Reading a nanobody interface with acylphosphatase

A phenylalanine stood out on a helix of the target, acylphosphatase, its hydrophobic ring lying just past a run of acidic side chains. That helix, a neighbouring strand and the loop between them formed the site for the nanobody variants compared here. All structures and outcomes came from computational prediction, not from an assay.

Target sequence: MNTYKLIVTGRVQKVGYRRFVIEMAETLGYRGYVKNTTDGNVEVVINASYEEDLEFFISKLYDGSMFSHVEDVTCQKIDSCIFRSFEKRS

Starting nanobody: ELQLVESGGGLVQAGGSLTVSCAASGRSISNDFMGWSRQAPGKERELVAGIGVLGRTVYADSVKGRFTISRDNAKNTLYLQMNSLKPEDTAMYYCAALVFVPITTTIYYYTRYWGQGTQVTVSG

Predicted complex (target, then binder):
């Protein structure tokens, strides 16, 4: 089980994007959190054991909400932190 | 530069089957996560199927058991076999690549490439 920190750049704040991420993560069974960053991006942290699950999740991040537009996603493996749910952090 | 061109769309009656294809050029897709997304007018784009480097597949619940994604690395081509088609499957179908670019040993960028799409219309 690995922990990944994703930074989503683009038109991703104030467009319903965090709600989209929460609903998608809950539907697919991902655990972690989503929050807005002060520099205008969205941070998503998730647990994943298989690269395909991470890549599927990132592909869904690119689909986005109705008015969002994702320019890129950076991914960093970080120190393990196991989450029990998916939550919004402000 | 990676280019993706879809083909095989068309009009089909409900309950029918159709295969759409995506020909890739400019780079091999053998090391990319590949997928099919669809978009109907007035609806959000929906990733319906994905296939990883080692061949593991994932599907949206709306198409599980009816759609099959596959990849032929020798032909550099992605396929979507669609069976038991329903009118709600009517959409523009887009081939998608998720390409990673390593920055360091632990940091990557993921960039997404799309094709122009192929229309699938299910009547009846």
């Amino acid at each position: 089980m690995n922990t990944y920190k994703l930074i989503v750049t683009g038109r991703v704040q104030k467009v319903g994007y965090r709600r989209f991420v929460i609903e998608m993560a809950e539907t697919l069974g991902y655990r972690g959190y989503v929050k807005n960053t002060t520099d205008g991006n969205v941070e998503v942290v998730i647990n994943a054991s298989y690269e395909e699950d991470l890549e599927f999740f990132i592909s869904k991040l690119y689909d986005g909400s109705m008015f969002s537009h994702v320019e890129d996603v950076t991914c960093q493996k970080i120190d393990s932190c196991i989450f029990r749910s998916f939550e919004k952090r402000s | 530069e990676l280019q993706l061109v879809e083909s095989g769309g068309g009009l089909v009656q409900a309950g029918g089957s159709l295969t759409v294809s995506c020909a890739a050029s400019g780079r091999s897709i053998s090391n990319d996560f590949m997928g099919w997304s669809r978009q109907a007018p007035g609806k959000e784009r929906e990733l319906v199927a994905g296939i990883g480097v080692l061949g593991r597949t994932v599907y949206a619940d709306s198409v599980k058991g009816r759609f099959t994604i596959s990849r032929d690395n020798a032909k550099n081509t992605l396929y979507l076999q669609m069976n038991s088609l329903k009118p709600e499957d009517t959409a523009m179908y887009y081939c998608a690549a998720l390409v990673f670019v390593p920055i360091t040993t632990t940091i990557y960028y993921y960039t997404r490439y799309w094709g122009q799409g192929t229309q699938v219309t299910v009547s009846g």

Residues are numbered sequentially along each chain, not by an antibody scheme. The phenylalanine was target F56, and binder F33, L47 and V58 gathered around it. The binder's CDR3 ran beside the target strand, where its Y108 and Y110 made main-chain hydrogen bonds with target C75 and V73. Each step was compared with the parent sequence, meaning the best design up to that point.

The first step was F100K in CDR3, where the phenylalanine had no stable contact with the target. Predicted affinity increased greatly, and the variant became the parent sequence. The lysine formed a salt bridge with target E51. A new contact need not be the cause of a gain, however: the substitution also exchanged a bulky, rigid ring for a flexible chain, and removing the ring may have been what mattered.

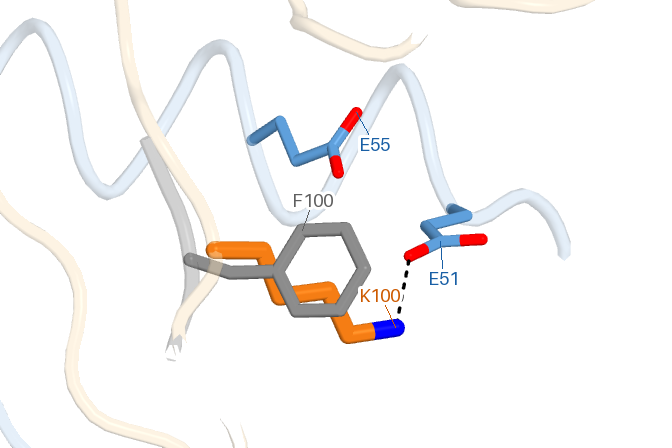
F100K beside target E51 and E55, with the old side chain in gray, the new one in orange and target residues in blue. These views use one predicted model apiece and draw its polar contacts as dashes; a bond that most other predictions lack is treated as absent in the text.

In CDR2, R56N replaced an arginine that lay against target Y50 and E52 and formed a salt bridge with target D53. The modelled interface was about as good as before, and the parent sequence kept its arginine. Asparagine gave up the salt bridge but touched target E52 and hydrogen-bonded to it, so one polar interaction may have compensated for another.

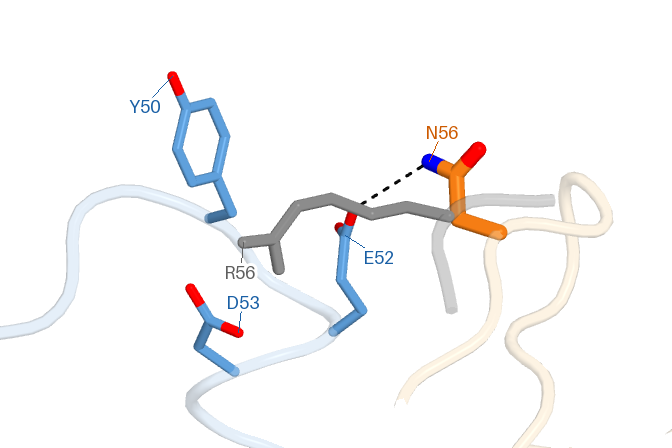
R56N with target Y50, E52 and D53.

V58Y enlarged a CDR2 valine that rested on target F56. The variant was predicted to bind better, and the substitution was carried forward. Tyrosine covered target E52, D53 and F56, with hydrogen bonds to the main chain of E52 and D53 and to the D53 side chain. Nearby, the backbone of binder V53 and L54 gained hydrogen bonds to target E52. The ring probably filled space along the helix that valine could not reach, helping CDR2 to settle against it.

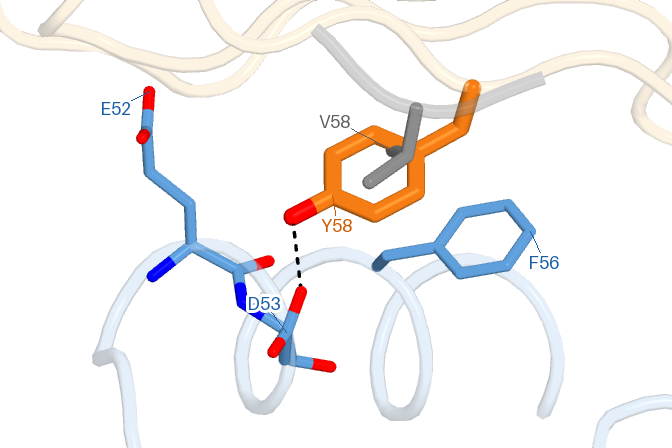
V58Y with target E52, D53 and F56.

Next came Y109R, at a CDR3 tyrosine that touched target T74 in the parent sequence. The modelled interface improved, so the arginine was retained. It lay against target D72 instead. A positive side chain plausibly suited that acidic neighbour, although no salt bridge appeared.

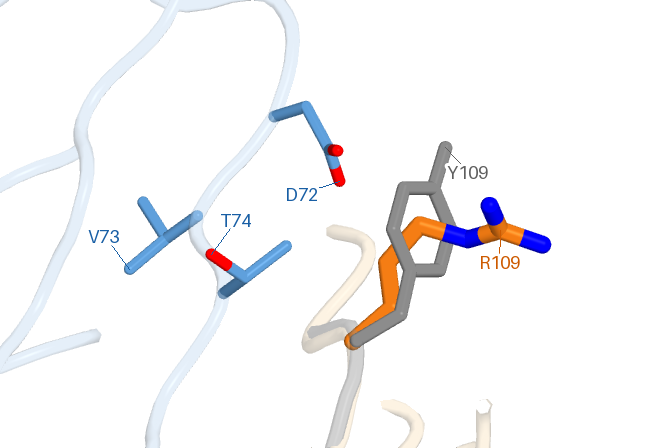
Y109R beside target D72, V73 and T74.

L98F put a ring in place of a CDR3 leucine nestled against target E55, I58 and Y62. It was predicted to be tolerated, with no gain, and was not kept. Phenylalanine contacted target S59 and Y62, while binder L47 and R112 lost their hold on S59. The extra bulk seemed merely to redistribute contacts.

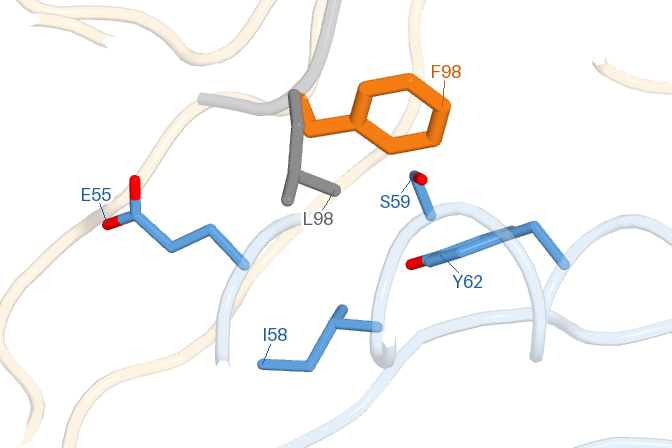
L98F among target E55, I58, S59 and Y62.

Y108A removed the ring from a CDR3 residue whose backbone paired with that of target C75. Predicted affinity hardly moved, and the tyrosine stayed. Alanine made the same hydrogen bond, which suggested that this position contributed through its main chain.

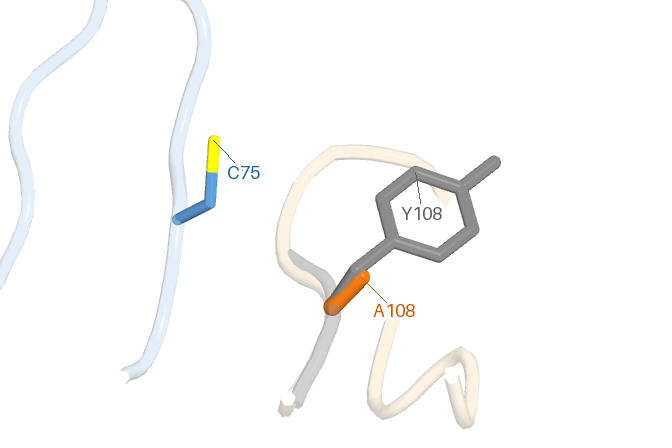
Y108A next to target C75.

T106D introduced a negative charge at a CDR3 threonine that only grazed target C75, Q76 and K77. The substitution was predicted to be harmless but offered no advantage, leaving the parent sequence unchanged. Aspartate was just as peripheral and formed no salt bridge with target K77. A nearby opposite charge apparently counted for little when the side chains did not engage.

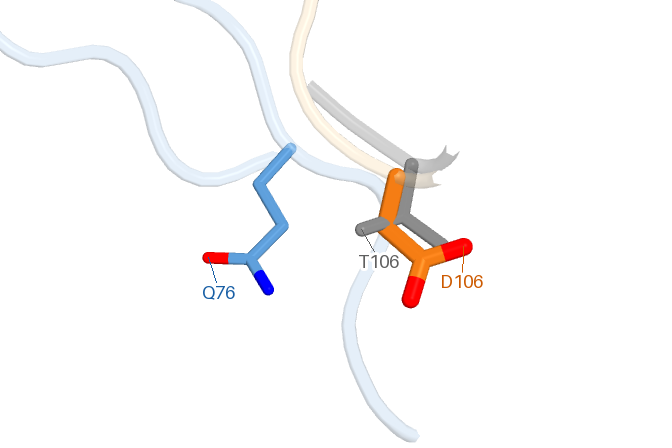
T106D near target Q76.

G52R added a long, charged side chain to a CDR2 glycine that made only glancing contact with target E52. This variant was predicted to bind worse and was set aside. Arginine did form a salt bridge with target D53, but binder V53 and L54 lost their backbone hydrogen bonds to target E52, and L54 no longer rested on it. Making room for a side chain probably disturbed the loop at a cost that the charge pair could not repay.

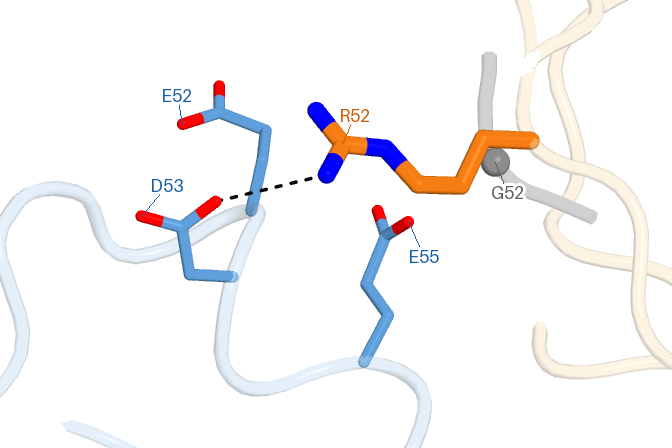
G52R with target E52, D53 and E55.

R56K exchanged one basic residue for another. By this stage the binder's arginine touched target E52, bonded to it through its own backbone and paired with target D53. Predicted affinity stayed level, and arginine was kept. Lysine preserved both the backbone bond and the salt bridge. Since asparagine had also been tolerated, the position seemed to accept varied polar side chains.

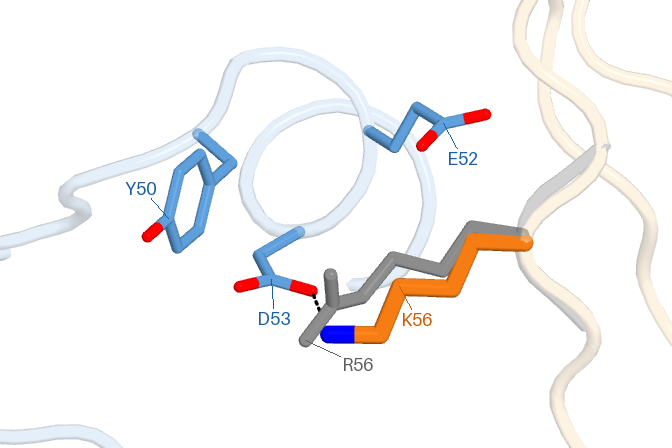
R56K with target Y50, E52 and D53.

With L98E, an acid replaced the binder leucine lying on target E55, I58 and Y62. The modelled interface neither improved nor deteriorated appreciably, so leucine remained. Glutamate touched target S59 and Y62 and hydrogen-bonded to the serine. Like phenylalanine before it, it found a different set of neighbours, which may explain how such unlike residues were accommodated.

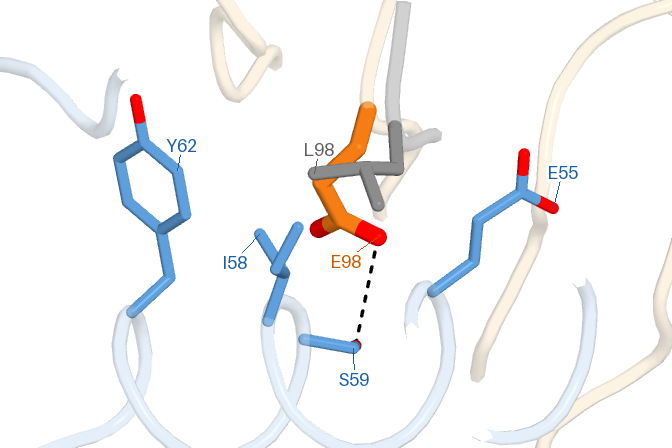
L98E among target E55, I58, S59 and Y62.

Y58F removed the hydroxyl from the binder tyrosine that covered target E52, D53 and F56 and hydrogen-bonded to the acidic pair. The variant was predicted to bind about as well as the parent sequence, which it did not replace. Phenylalanine lost those hydrogen bonds but still lay on target E52 and F56. This comparison pointed to the aromatic ring as the likely source of the earlier gain over valine.

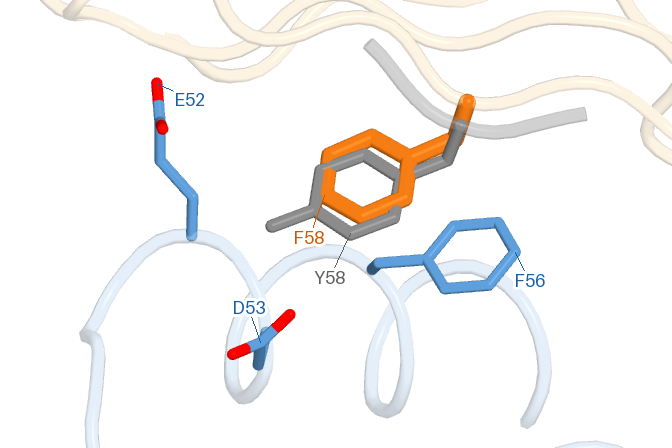
Y58F with target E52, D53 and F56.

L54R placed a positive charge at a CDR2 leucine that leaned on target E52 and bonded to it through the binder backbone. The effect was predicted to be neutral, and the substitution was dropped. Arginine kept only the backbone bond and made no salt bridge. Here too, the main chain appeared to matter more than the side chain.

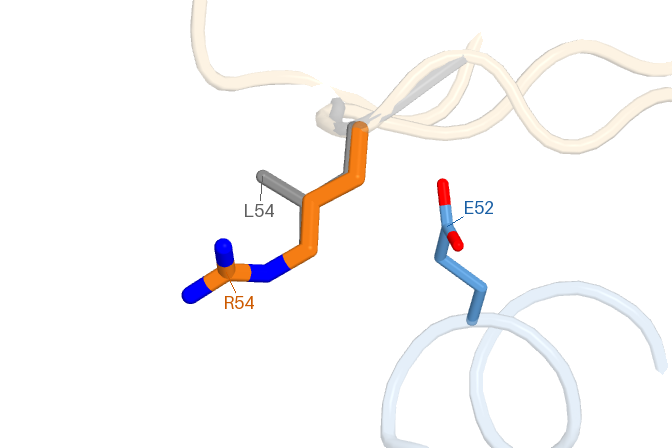
L54R beside target E52.

G52I tested a branched hydrophobic residue at the binder glycine that just brushed target E52. The modelled interface deteriorated, and glycine was retained. Isoleucine made contact with target E55 and F56, yet the backbone bonds from binder V53 and L54 to target E52 disappeared again, as did the bond from binder E44 to the main chain of target M66. Chemically different side chains had now disrupted the same part of CDR2, suggesting that the loop needed the small size or conformational freedom of glycine.

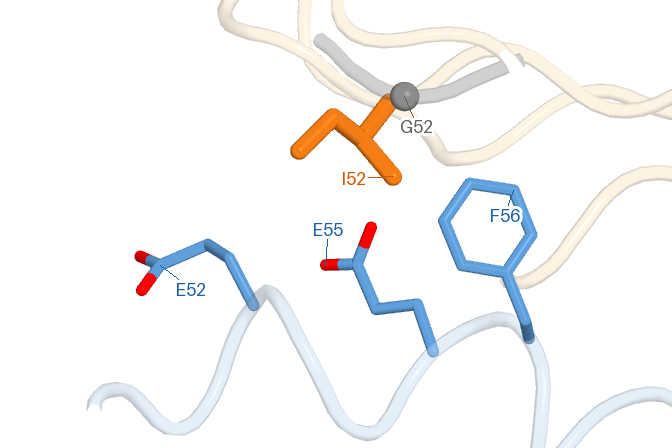
G52I with target E52, E55 and F56.

K100M replaced the binder lysine, salt-bridged to target E51, with an uncharged chain of similar shape. Predicted affinity was essentially unchanged, and lysine stayed in the parent sequence. Methionine made no lasting contact with the target, so the salt bridge looked dispensable. The large gain from F100K more likely came from losing the phenylalanine, although the contacts did not reveal why that ring was unfavorable.

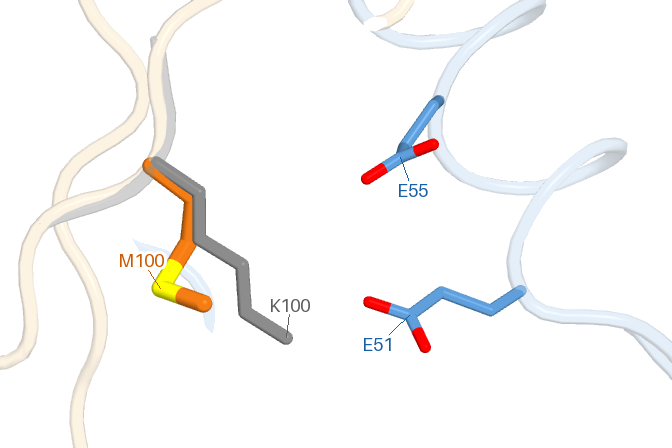
K100M beside target E51 and E55.

Y110F took the hydroxyl from a CDR3 tyrosine that sat against target E55, I58 and C75 while its backbone bonded to target Y62 and V73. The change was predicted to be tolerated without being advantageous, and it was not adopted. Phenylalanine reproduced all of these contacts, implying that the ring and main chain were sufficient.

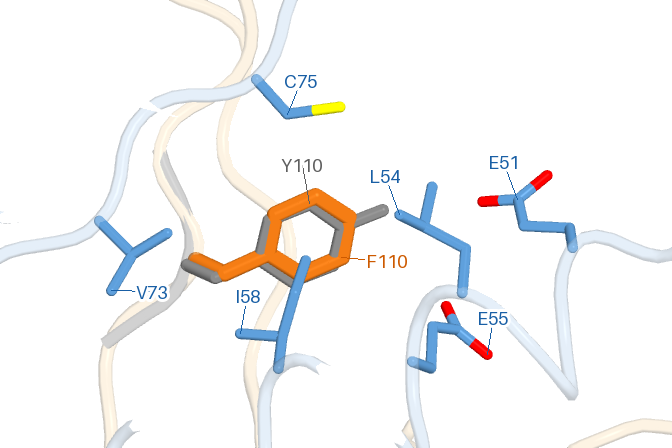
Y110F among target E51, L54, E55, I58, V73 and C75.

I107T put a smaller, polar residue in place of a CDR3 isoleucine that rested on target Q76. Binding was predicted to be much the same, and the parent sequence stood. Threonine only skimmed target T74, C75 and Q76, so the isoleucine's contact had probably contributed little.

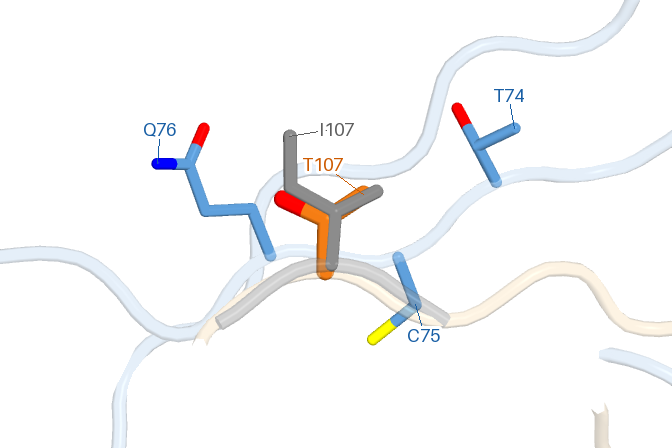
I107T near target T74, C75 and Q76.

The best design overall was V58Y+F100K+Y109R. It was predicted to bind far better than the starting nanobody, and its interface was modelled with confidence.

Final nanobody: ELQLVESGGGLVQAGGSLTVSCAASGRSISNDFMGWSRQAPGKERELVAGIGVLGRTYYADSVKGRFTISRDNAKNTLYLQMNSLKPEDTAMYYCAALVKVPITTTIYRYTRYWGQGTQVTVSG

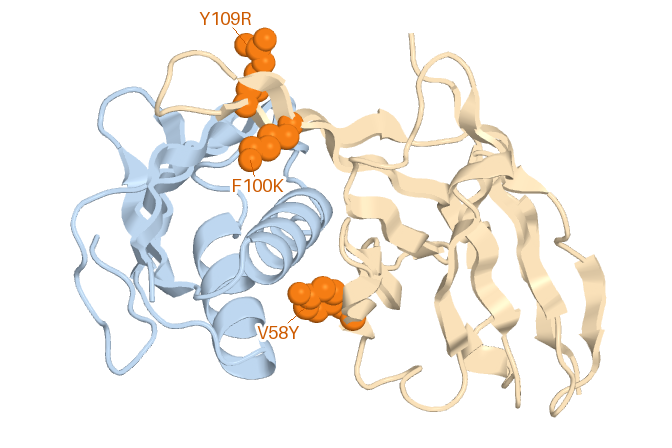
The whole final complex, with the target in pale blue, the binder in pale orange and the side chains that differ from the start as orange spheres.

Taken together, the predictions favored a binder that laid an aromatic ring at position 58, either tyrosine or phenylalanine, across target E52 and F56. They preferred a flexible lysine or methionine to phenylalanine at binder position 100, and arginine to tyrosine at binder position 109, beside target D72. The best model also held the target strand through the backbone of binder residues 108 and 110, with the ring of residue 110 against target E55, I58 and C75. Binder F33 and L47 covered the helix around target F56, and binder E44 and R112 extended the contact toward the target loop, but none of these was varied.

Binder positions 54, 56, 98, 106, 107 and 108 accepted the alternatives tried without predicted benefit, and adding a charge opposite to a nearby target residue did not reliably help. The predictions argued against phenylalanine at binder position 100 and against a bulky side chain at binder position 52. There they favored glycine, which appeared to let the CDR2 backbone close around target E52.